Designing a minibinder against a Vibrio DUF3316 protein

A tyrosine on a helix of the target, a DUF3316 domain-containing protein from Vibrio, marked the site studied here. Around it lay a mixture of hydrophobic, polar and charged residues on helices, strands and loops.

Target sequence: MKRLLNLKTLLTITAASLSSMAFAGGYQWTTDEKTIEGHVVSSKAAAYREGLNMIMYFENLDSRQLSRFLTSQTDEADRSSVSIEDATVFVDEYLKRNGDIVYQPIMNVSYSYRSLISPDRQ

Starting binder, 94 residues: DLKKAFKQLKKEVKLEISDKEAYSKKQIKAYKKLLKAIEKGEKEYKGEDEVTIPVKDSDGEEHEFTLTDSASSPESIAIRVFADFFTKVLKKYQ

Modelled complex:
Amino acid sequence: MKRLLNLKTLLTITAASLSSMAFAGGYQWTTDEKTIEGHVVSSKAAAYREGLNMIMYFENLDSRQLSRFLTSQTDEADRSSVSIEDATVFVDEYLKRNGDIVYQPIMNVSYSYRSLISPDRQ
Amino acid sequence: DLKKAFKQLKKEVKLEISDKEAYSKKQIKAYKKLLKAIEKGEKEYKGEDEVTIPVKDSDGEEHEFTLTDSASSPESIAIRVFADFFTKVLKKYQ
């Protein structure tokens, strides 16, 4: 429920909900996005390298491991169905008050999973 | 405050260690070394906004892993450490 206070996260949830309702049967498909922040560093190259490392880590995970990070507040998610649709990194550049320019890699993970039927329409 | 991040990181590393089917024996050994370093860092933690945890891999190579207190959730902090650890240590033991 909570943990989805980001405007980008809120927008993604709305779109995923519409897509999920298109599937019938005993399951509900959800597509969602999660934003994962890396370290604030003083080098743009270091920020991109960390971002790449985060992508490579996630791409090496199986569905159950992905579920721990992406659907950790899982009500009845099918842990074996979790998969990455896309993972991208952009690097935010910040000018701090003291004049320092710093960089932060931001990974946006788009993922999908199936949920067990909920009579209450979750 | 990194207290919650240390707790989350410990929890996640213990889960990785328990998942023997996902990792080689060398990778599990590396995770156990990471866990010991995390536990030591947690025990010595004095409220700093950034902590660097030194870890020595099976080949004797030293690596440093950083926990940084930011607006990020404890989960995000843990993921940053895991991604770095995977790239520097685990990947070569596959």

All structures and binding outcomes below were computed, and none was measured. Each design made replacements in the best binder so far, called the parent, and was compared with it. The starting binder had no dependable placement on the target.

Introduced into this binder, Phe82 to Trp and Lys91 to Trp were a setback for predicted binding. Both lay in the third helix. Neither version settled on the target, so contacts could not explain the loss, and the parent stayed.

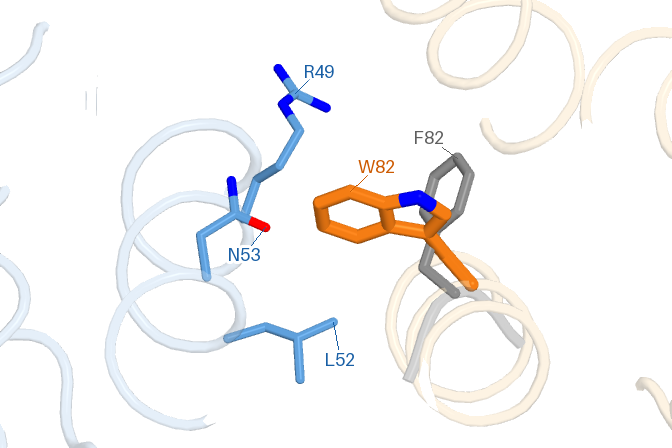
Phe82 to Trp near target Arg49, Leu52 and Asn53, with the old binder laid onto the new pose; old side chains are gray, new ones orange and target residues blue. These views use one predicted model apiece and draw its polar contacts as dashes; the text counts only contacts that most of the models share.

Next came Ser70 to Leu and Thr87 to Val, and predicted binding improved. A credible complex emerged, with loop residue Leu70 grazing target Val40 and helical Val87 resting against target Asn53. Both replacements removed a hydroxyl, which may have made burial easier. This became the parent.

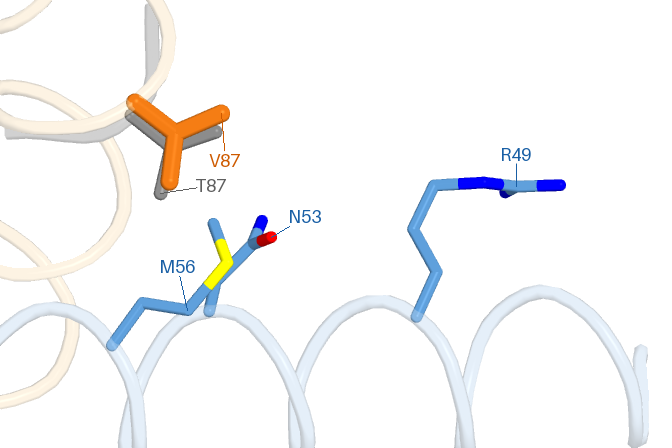
Thr87 to Val with target Arg49, Asn53 and Met56.

Changing Glu12 to Gln, Thr68 to Ser, Arg80 to Gln and Ala83 to Ile seemed to hurt badly in the prediction. In the parent, Glu12 on the first helix formed a salt bridge with target Arg68, Thr68 and Arg80 met target His39, and Ala83 sat against target Asn53, Met54 and Tyr57. The binder now lacked a reliable position, perhaps through lost charge at 12 or crowding at 83, and was discarded.

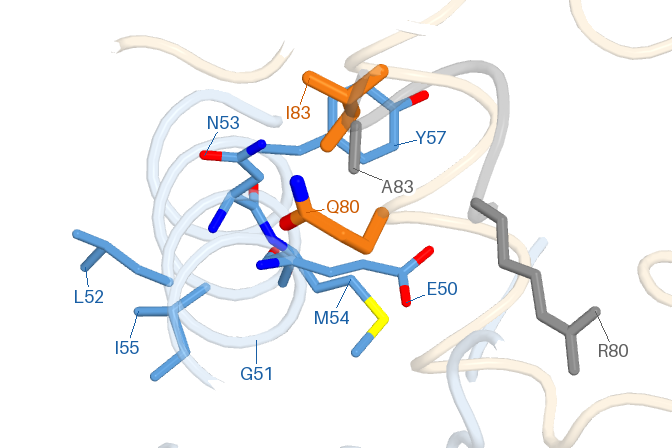
Arg80 to Gln and Ala83 to Ile, laid onto the parent's pose, near target Glu50, Asn53, Met54 and Tyr57.

Together, Leu15 to Met, Tyr31 to Asn and Val87 to Asn were a large setback for modelled binding. Leu15 had leaned on target Arg68, Tyr31 had brushed target Tyr57, and Val87 had covered target Asn53. The complex became uncertain, possibly because two of these side chains turned more polar. The parent was retained.

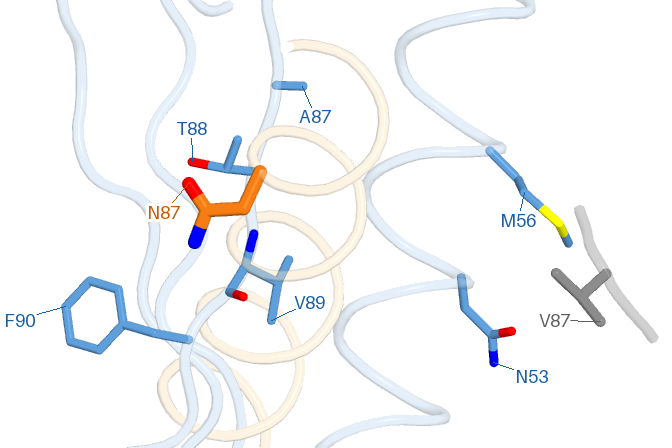
Val87 to Asn, laid onto the parent's pose, near target Asn53 and Met56.

With Ala22 to Asn, Arg80 to Gln and Phe86 to Trp, predicted binding improved greatly. Loop residue Asn22 turned a faint contact with target Asp62 into a hydrogen bond. Gln80 kept arginine's bond to the target's Gly38 backbone and added bonds to its Glu37 backbone and His39, plausibly because an amide can both donate and accept. Binder Ser73 and Ser76 also gained bonds to target Glu37, while Trp86 lay against target Tyr57 and Asn60 as phenylalanine had. All three replacements were carried forward. Gln80 had appeared in a losing design too, a reminder that grouped replacements share one verdict.

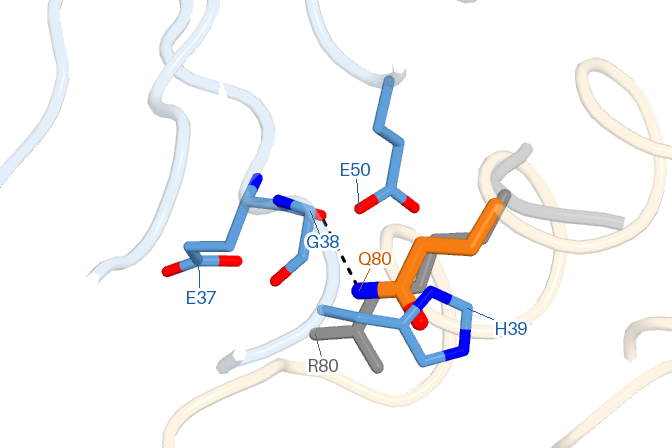
Arg80 to Gln with target Glu37, Gly38, His39 and Glu50.

The combination of Thr66 to Leu, Thr68 to Arg and Ser73 to Lys appeared very harmful to computed binding. Strand residues Thr66 and Thr68 had met target His39, the former through a backbone hydrogen bond, and Ser73 had made a backbone bond to target Glu37. Longer side chains may have obstructed this close approach. No trustworthy complex remained, and the parent stood.

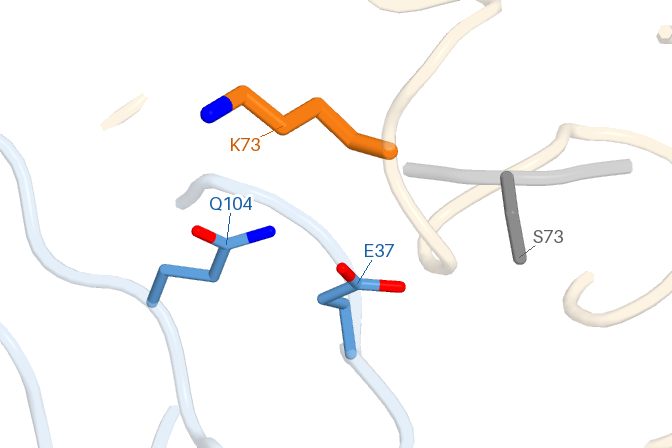
Ser73 to Lys, laid onto the parent's pose, near target Glu37 and Gln104.

Introducing Glu12 to Met and Glu16 to Phe was a severe setback for predicted binding. Both glutamates had formed salt bridges with target Arg68, and Glu16 had also bonded to target Gln65. Uncharged side chains could not supply those bridges, which probably explained the unresolved placement. Neither was kept.

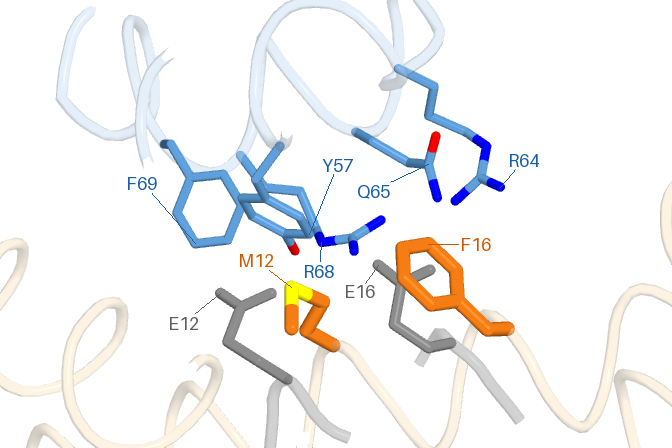
Glu16 to Phe and Glu12 to Met, laid onto the parent's pose, near target Tyr57, Gln65, Arg68 and Phe69.

For Glu16 to Asp, Leu70 to Trp, Phe82 to Met and Asp84 to Asn, modelled binding rose sharply. Leucine had reached only target Val40, whereas the broad ring of Trp70 also covered target Tyr94 and Val102. Asp16 gave up target Gln65 but kept the bridge to target Arg68, to which Glu12 gained a backbone bond. Met82 retained target Tyr57 and left Phe69. Asn84 just reached target Glu50, where losing a negative charge may have eased repulsion. No replacement could be credited alone, and all four entered the new parent.

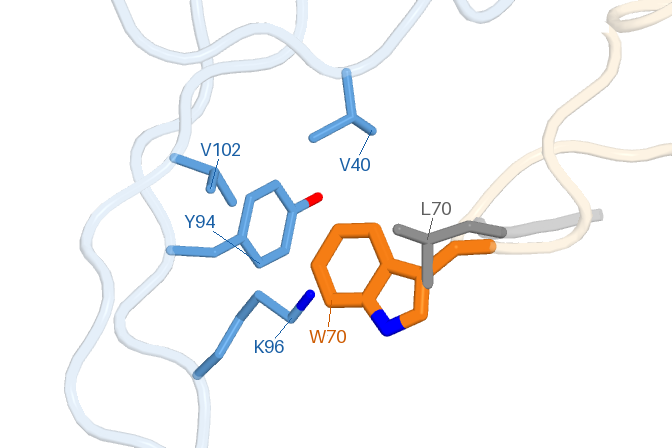
Leu70 to Trp with target Val40, Tyr94, Lys96 and Val102.

The Asp16 to Gln and Val87 to Met changes seemed to hurt predicted binding considerably. Gln16 exchanged the salt bridge with target Arg68 for a hydrogen bond to target Gln65, and Glu12 lost its backbone bond. Met87 added target Met56 to its contact with Asn53, but extra packing apparently did not repay the lost charge pair. The parent remained.

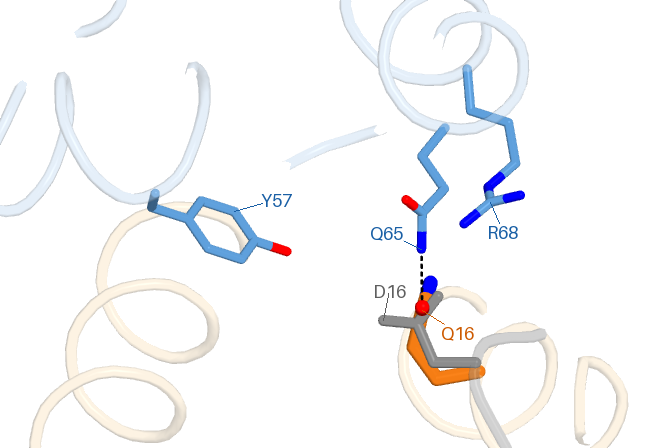
Asp16 to Gln with target Tyr57, Gln65 and Arg68.

In this parent, Trp70 to Asn and Ser76 to Asn were a setback for computed binding. Small, polar Asn70 only skimmed target Gly38, Val40 and Gln104, probably leaving the hydrophobic patch exposed. Asn76, in the third helix, lost serine's bonds to target Glu37 and rested on Ile36 instead. Binder Ser72 picked up Glu37, but it and Ala71 released target Gln104. The design was dropped.

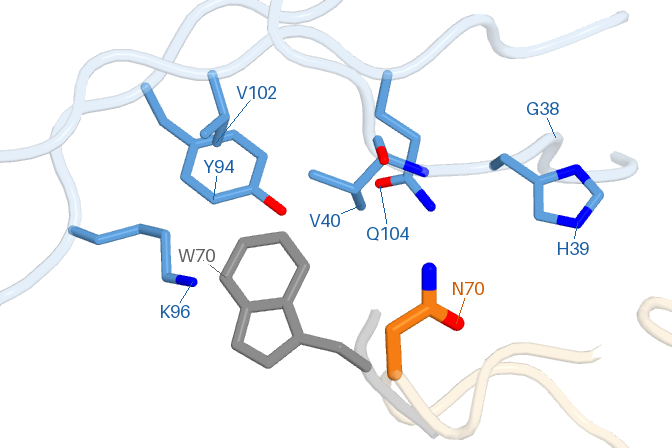
Trp70 to Asn with target Val40, Tyr94, Val102 and Gln104.

Then came Ala71 to Gly and Gln80 to Glu, and predicted binding worsened greatly. Gly71 lost the backbone bond to target Gln104, perhaps by loosening the loop. Glu80 could not donate glutamine's hydrogen bonds to the target backbone, and it brought negative charge near target Glu50. Binder Ser73 and Ser76 lost bonds to target Glu37. Although Asn84 gained bonds to target Glu50 and Asn53, the parent stayed.

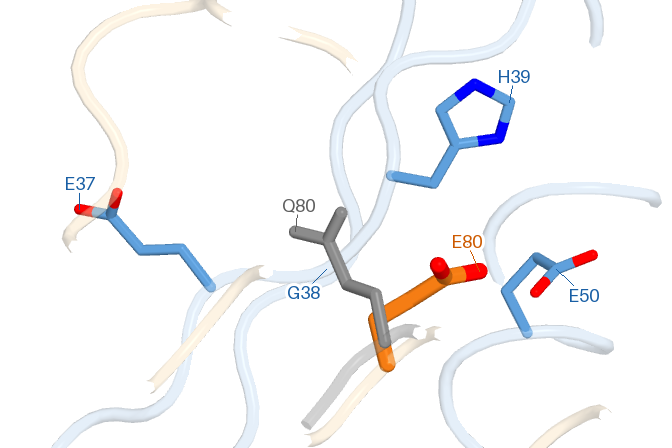
Gln80 to Glu with target Glu37, Gly38, His39 and Glu50.

Changing Asp16 to Arg, Tyr23 to Thr and Gln80 to Ser looked strongly damaging in the prediction. Arg16 forfeited the bridge to target Arg68, and binder Lys11 now lay near that like charge. Thr23 lost tyrosine's hydrogen bond to target Gln65. Ser80 bonded to target Glu50 and the His39 backbone but, presumably being too short, missed Glu37 and Gly38. None was retained.

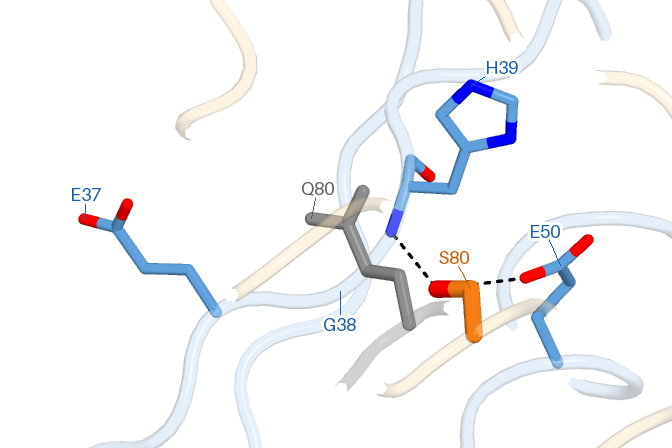
Gln80 to Ser with target Glu37, Gly38, His39 and Glu50.

Introduced together, Ala83 to Val and Gln94 to Lys were neutral for predicted binding. Val83 kept target Met54 and Tyr57 and added Asn53, while binder Met82 slipped off Tyr57. At the binder's end, Lys94 gave up a marginal contact with target Asn60. Small gains and losses may have cancelled, and the parent was unchanged.

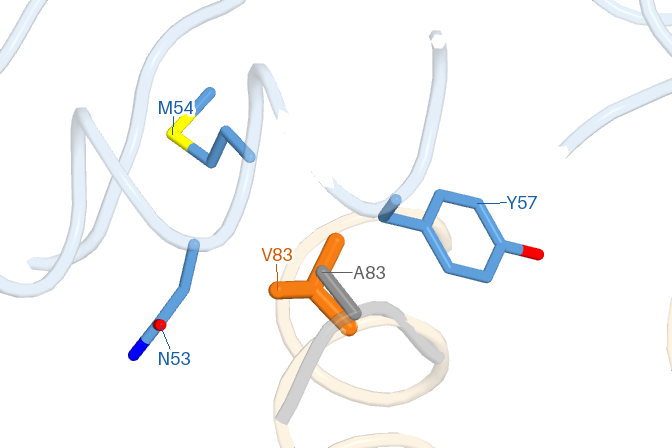
Ala83 to Val with target Asn53, Met54 and Tyr57.

With Glu12 to Asp and Lys91 to Arg, modelled binding held. Asp12 lost the backbone bond to target Arg68 and the contact with target Phe69, yet preserved the salt bridge, suggesting that charge mattered more than length. Arg91 grazed target Met56 just as lysine had. The parent was kept.

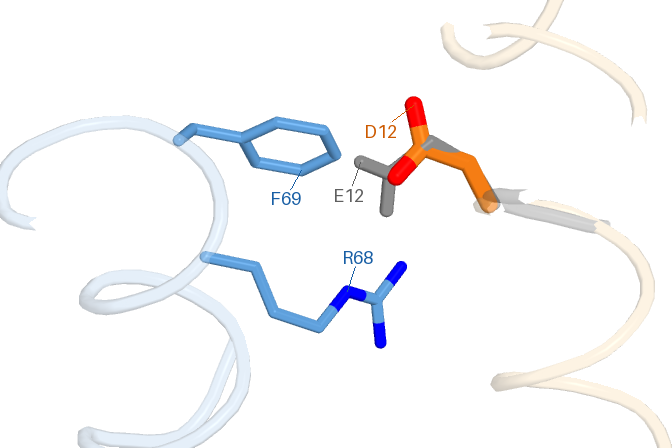
Glu12 to Asp with target Arg68 and Phe69.

The Asp16 to Phe and Gln80 to Leu pair seemed to hurt computed binding severely. It removed both a charge partner for target Arg68 and the amide that bonded to the target's Glu37 and Gly38 backbone. Either loss could have left the binder without a convincing placement, and the design was set aside.

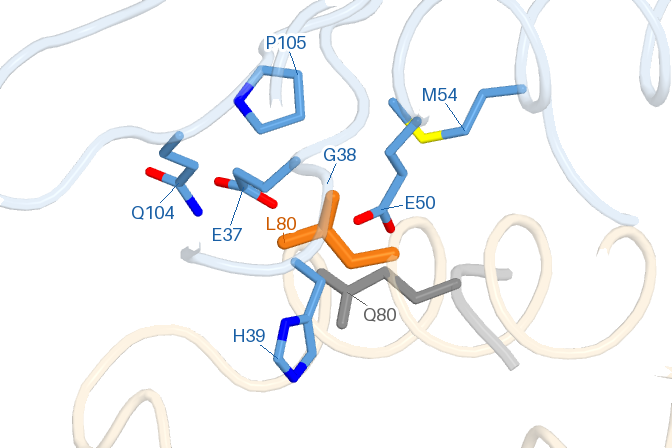
Gln80 to Leu, laid onto the parent's pose, near target Glu37, Gly38, His39 and Glu50.

Placed in the parent, Asp16 to Thr and Ala83 to Arg were a major setback for predicted binding. Threonine could not form aspartate's bridge to target Arg68, and arginine was probably too large where alanine had nestled against target Met54 and Tyr57. The complex was no longer well defined, so neither was adopted.

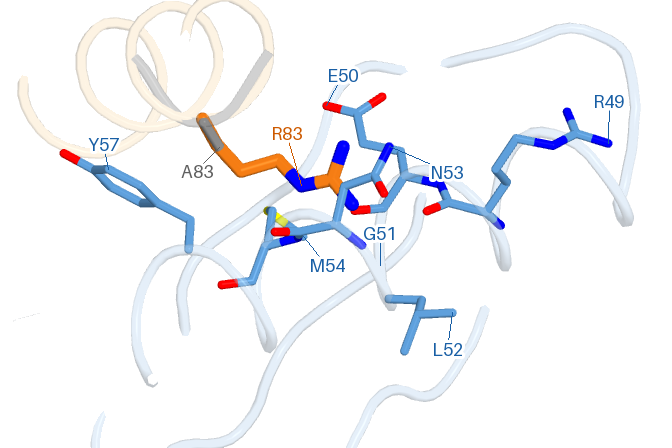
Ala83 to Arg, laid onto the parent's pose, near target Asn53, Met54 and Tyr57.

For Leu15 to Met, Gln80 to Arg, Ala83 to Leu and Val87 to Leu, predicted binding fell steeply, and the placement became unreliable. Leu15 had touched target Arg68, and Arg80 undid the glutamine beside target Glu37. Since an earlier parent had accommodated Arg80, crowding by the leucines against target Asn53, Met54 and Tyr57 was a plausible contributor. The parent survived.

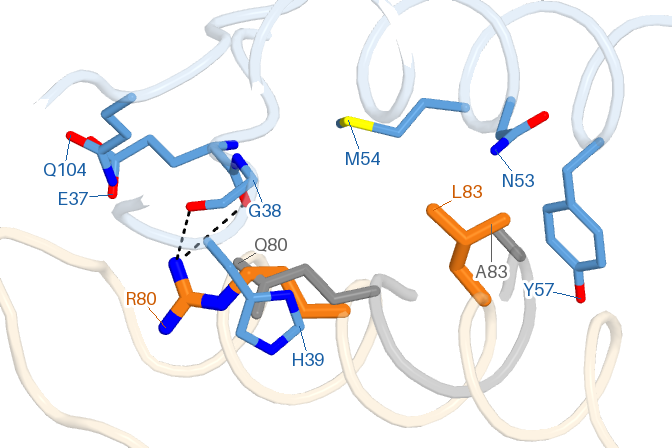
Gln80 to Arg and Ala83 to Leu with target Glu37, Gly38, His39, Asn53, Met54 and Tyr57.

The best design was therefore the one that introduced Trp70. It carried Asp16, Asn22, Trp70, Gln80, Met82, Asn84, Trp86 and Val87, had a confidently modelled interface, and was predicted to bind far better than the start.

Final binder: DLKKAFKQLKKEVKLDISDKENYSKKQIKAYKKLLKAIEKGEKEYKGEDEVTIPVKDSDGEEHEFTLTDWASSPESIAIQVMANFWVKVLKKYQ

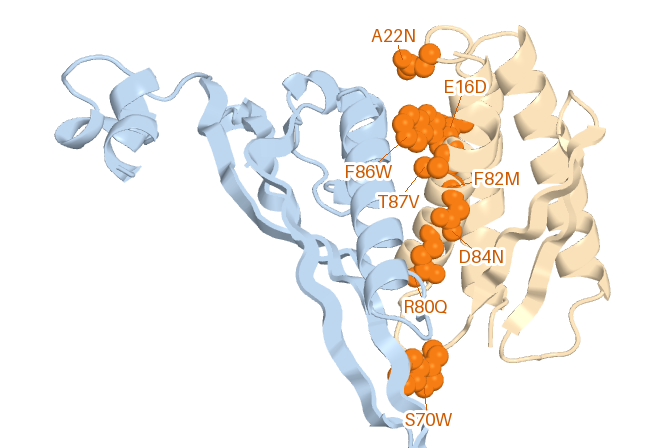
The whole final complex, with the target pale blue, the binder pale orange and side chains differing from the start as orange spheres.

Although no replacement was tested alone, the predictions favored a consistent arrangement. Target Arg68 called for acidic side chains at binder positions 12 and 16, either glutamate or aspartate. The target's Glu37 to His39 stretch suited glutamine at 80 and small serines at 73 and 76, while Ala71 and Ser72 bonded to target Gln104. A large aromatic at 70 covered target Val40, Tyr94 and Val102. Around target Tyr57 and its neighbors, the preferred surface was hydrophobic, with Ile79, Met82, Trp86, Val87, and alanine or valine at 83. Binder Asn22 and Tyr23 supplied hydrogen bonds to target Asp62 and Gln65.

The predictions argued against removing negative charge at binder positions 12 or 16, putting an acid at 80 near target Glu50, exceeding valine in size at 83, making 70 small and polar, and enlarging the serines beside target Glu37.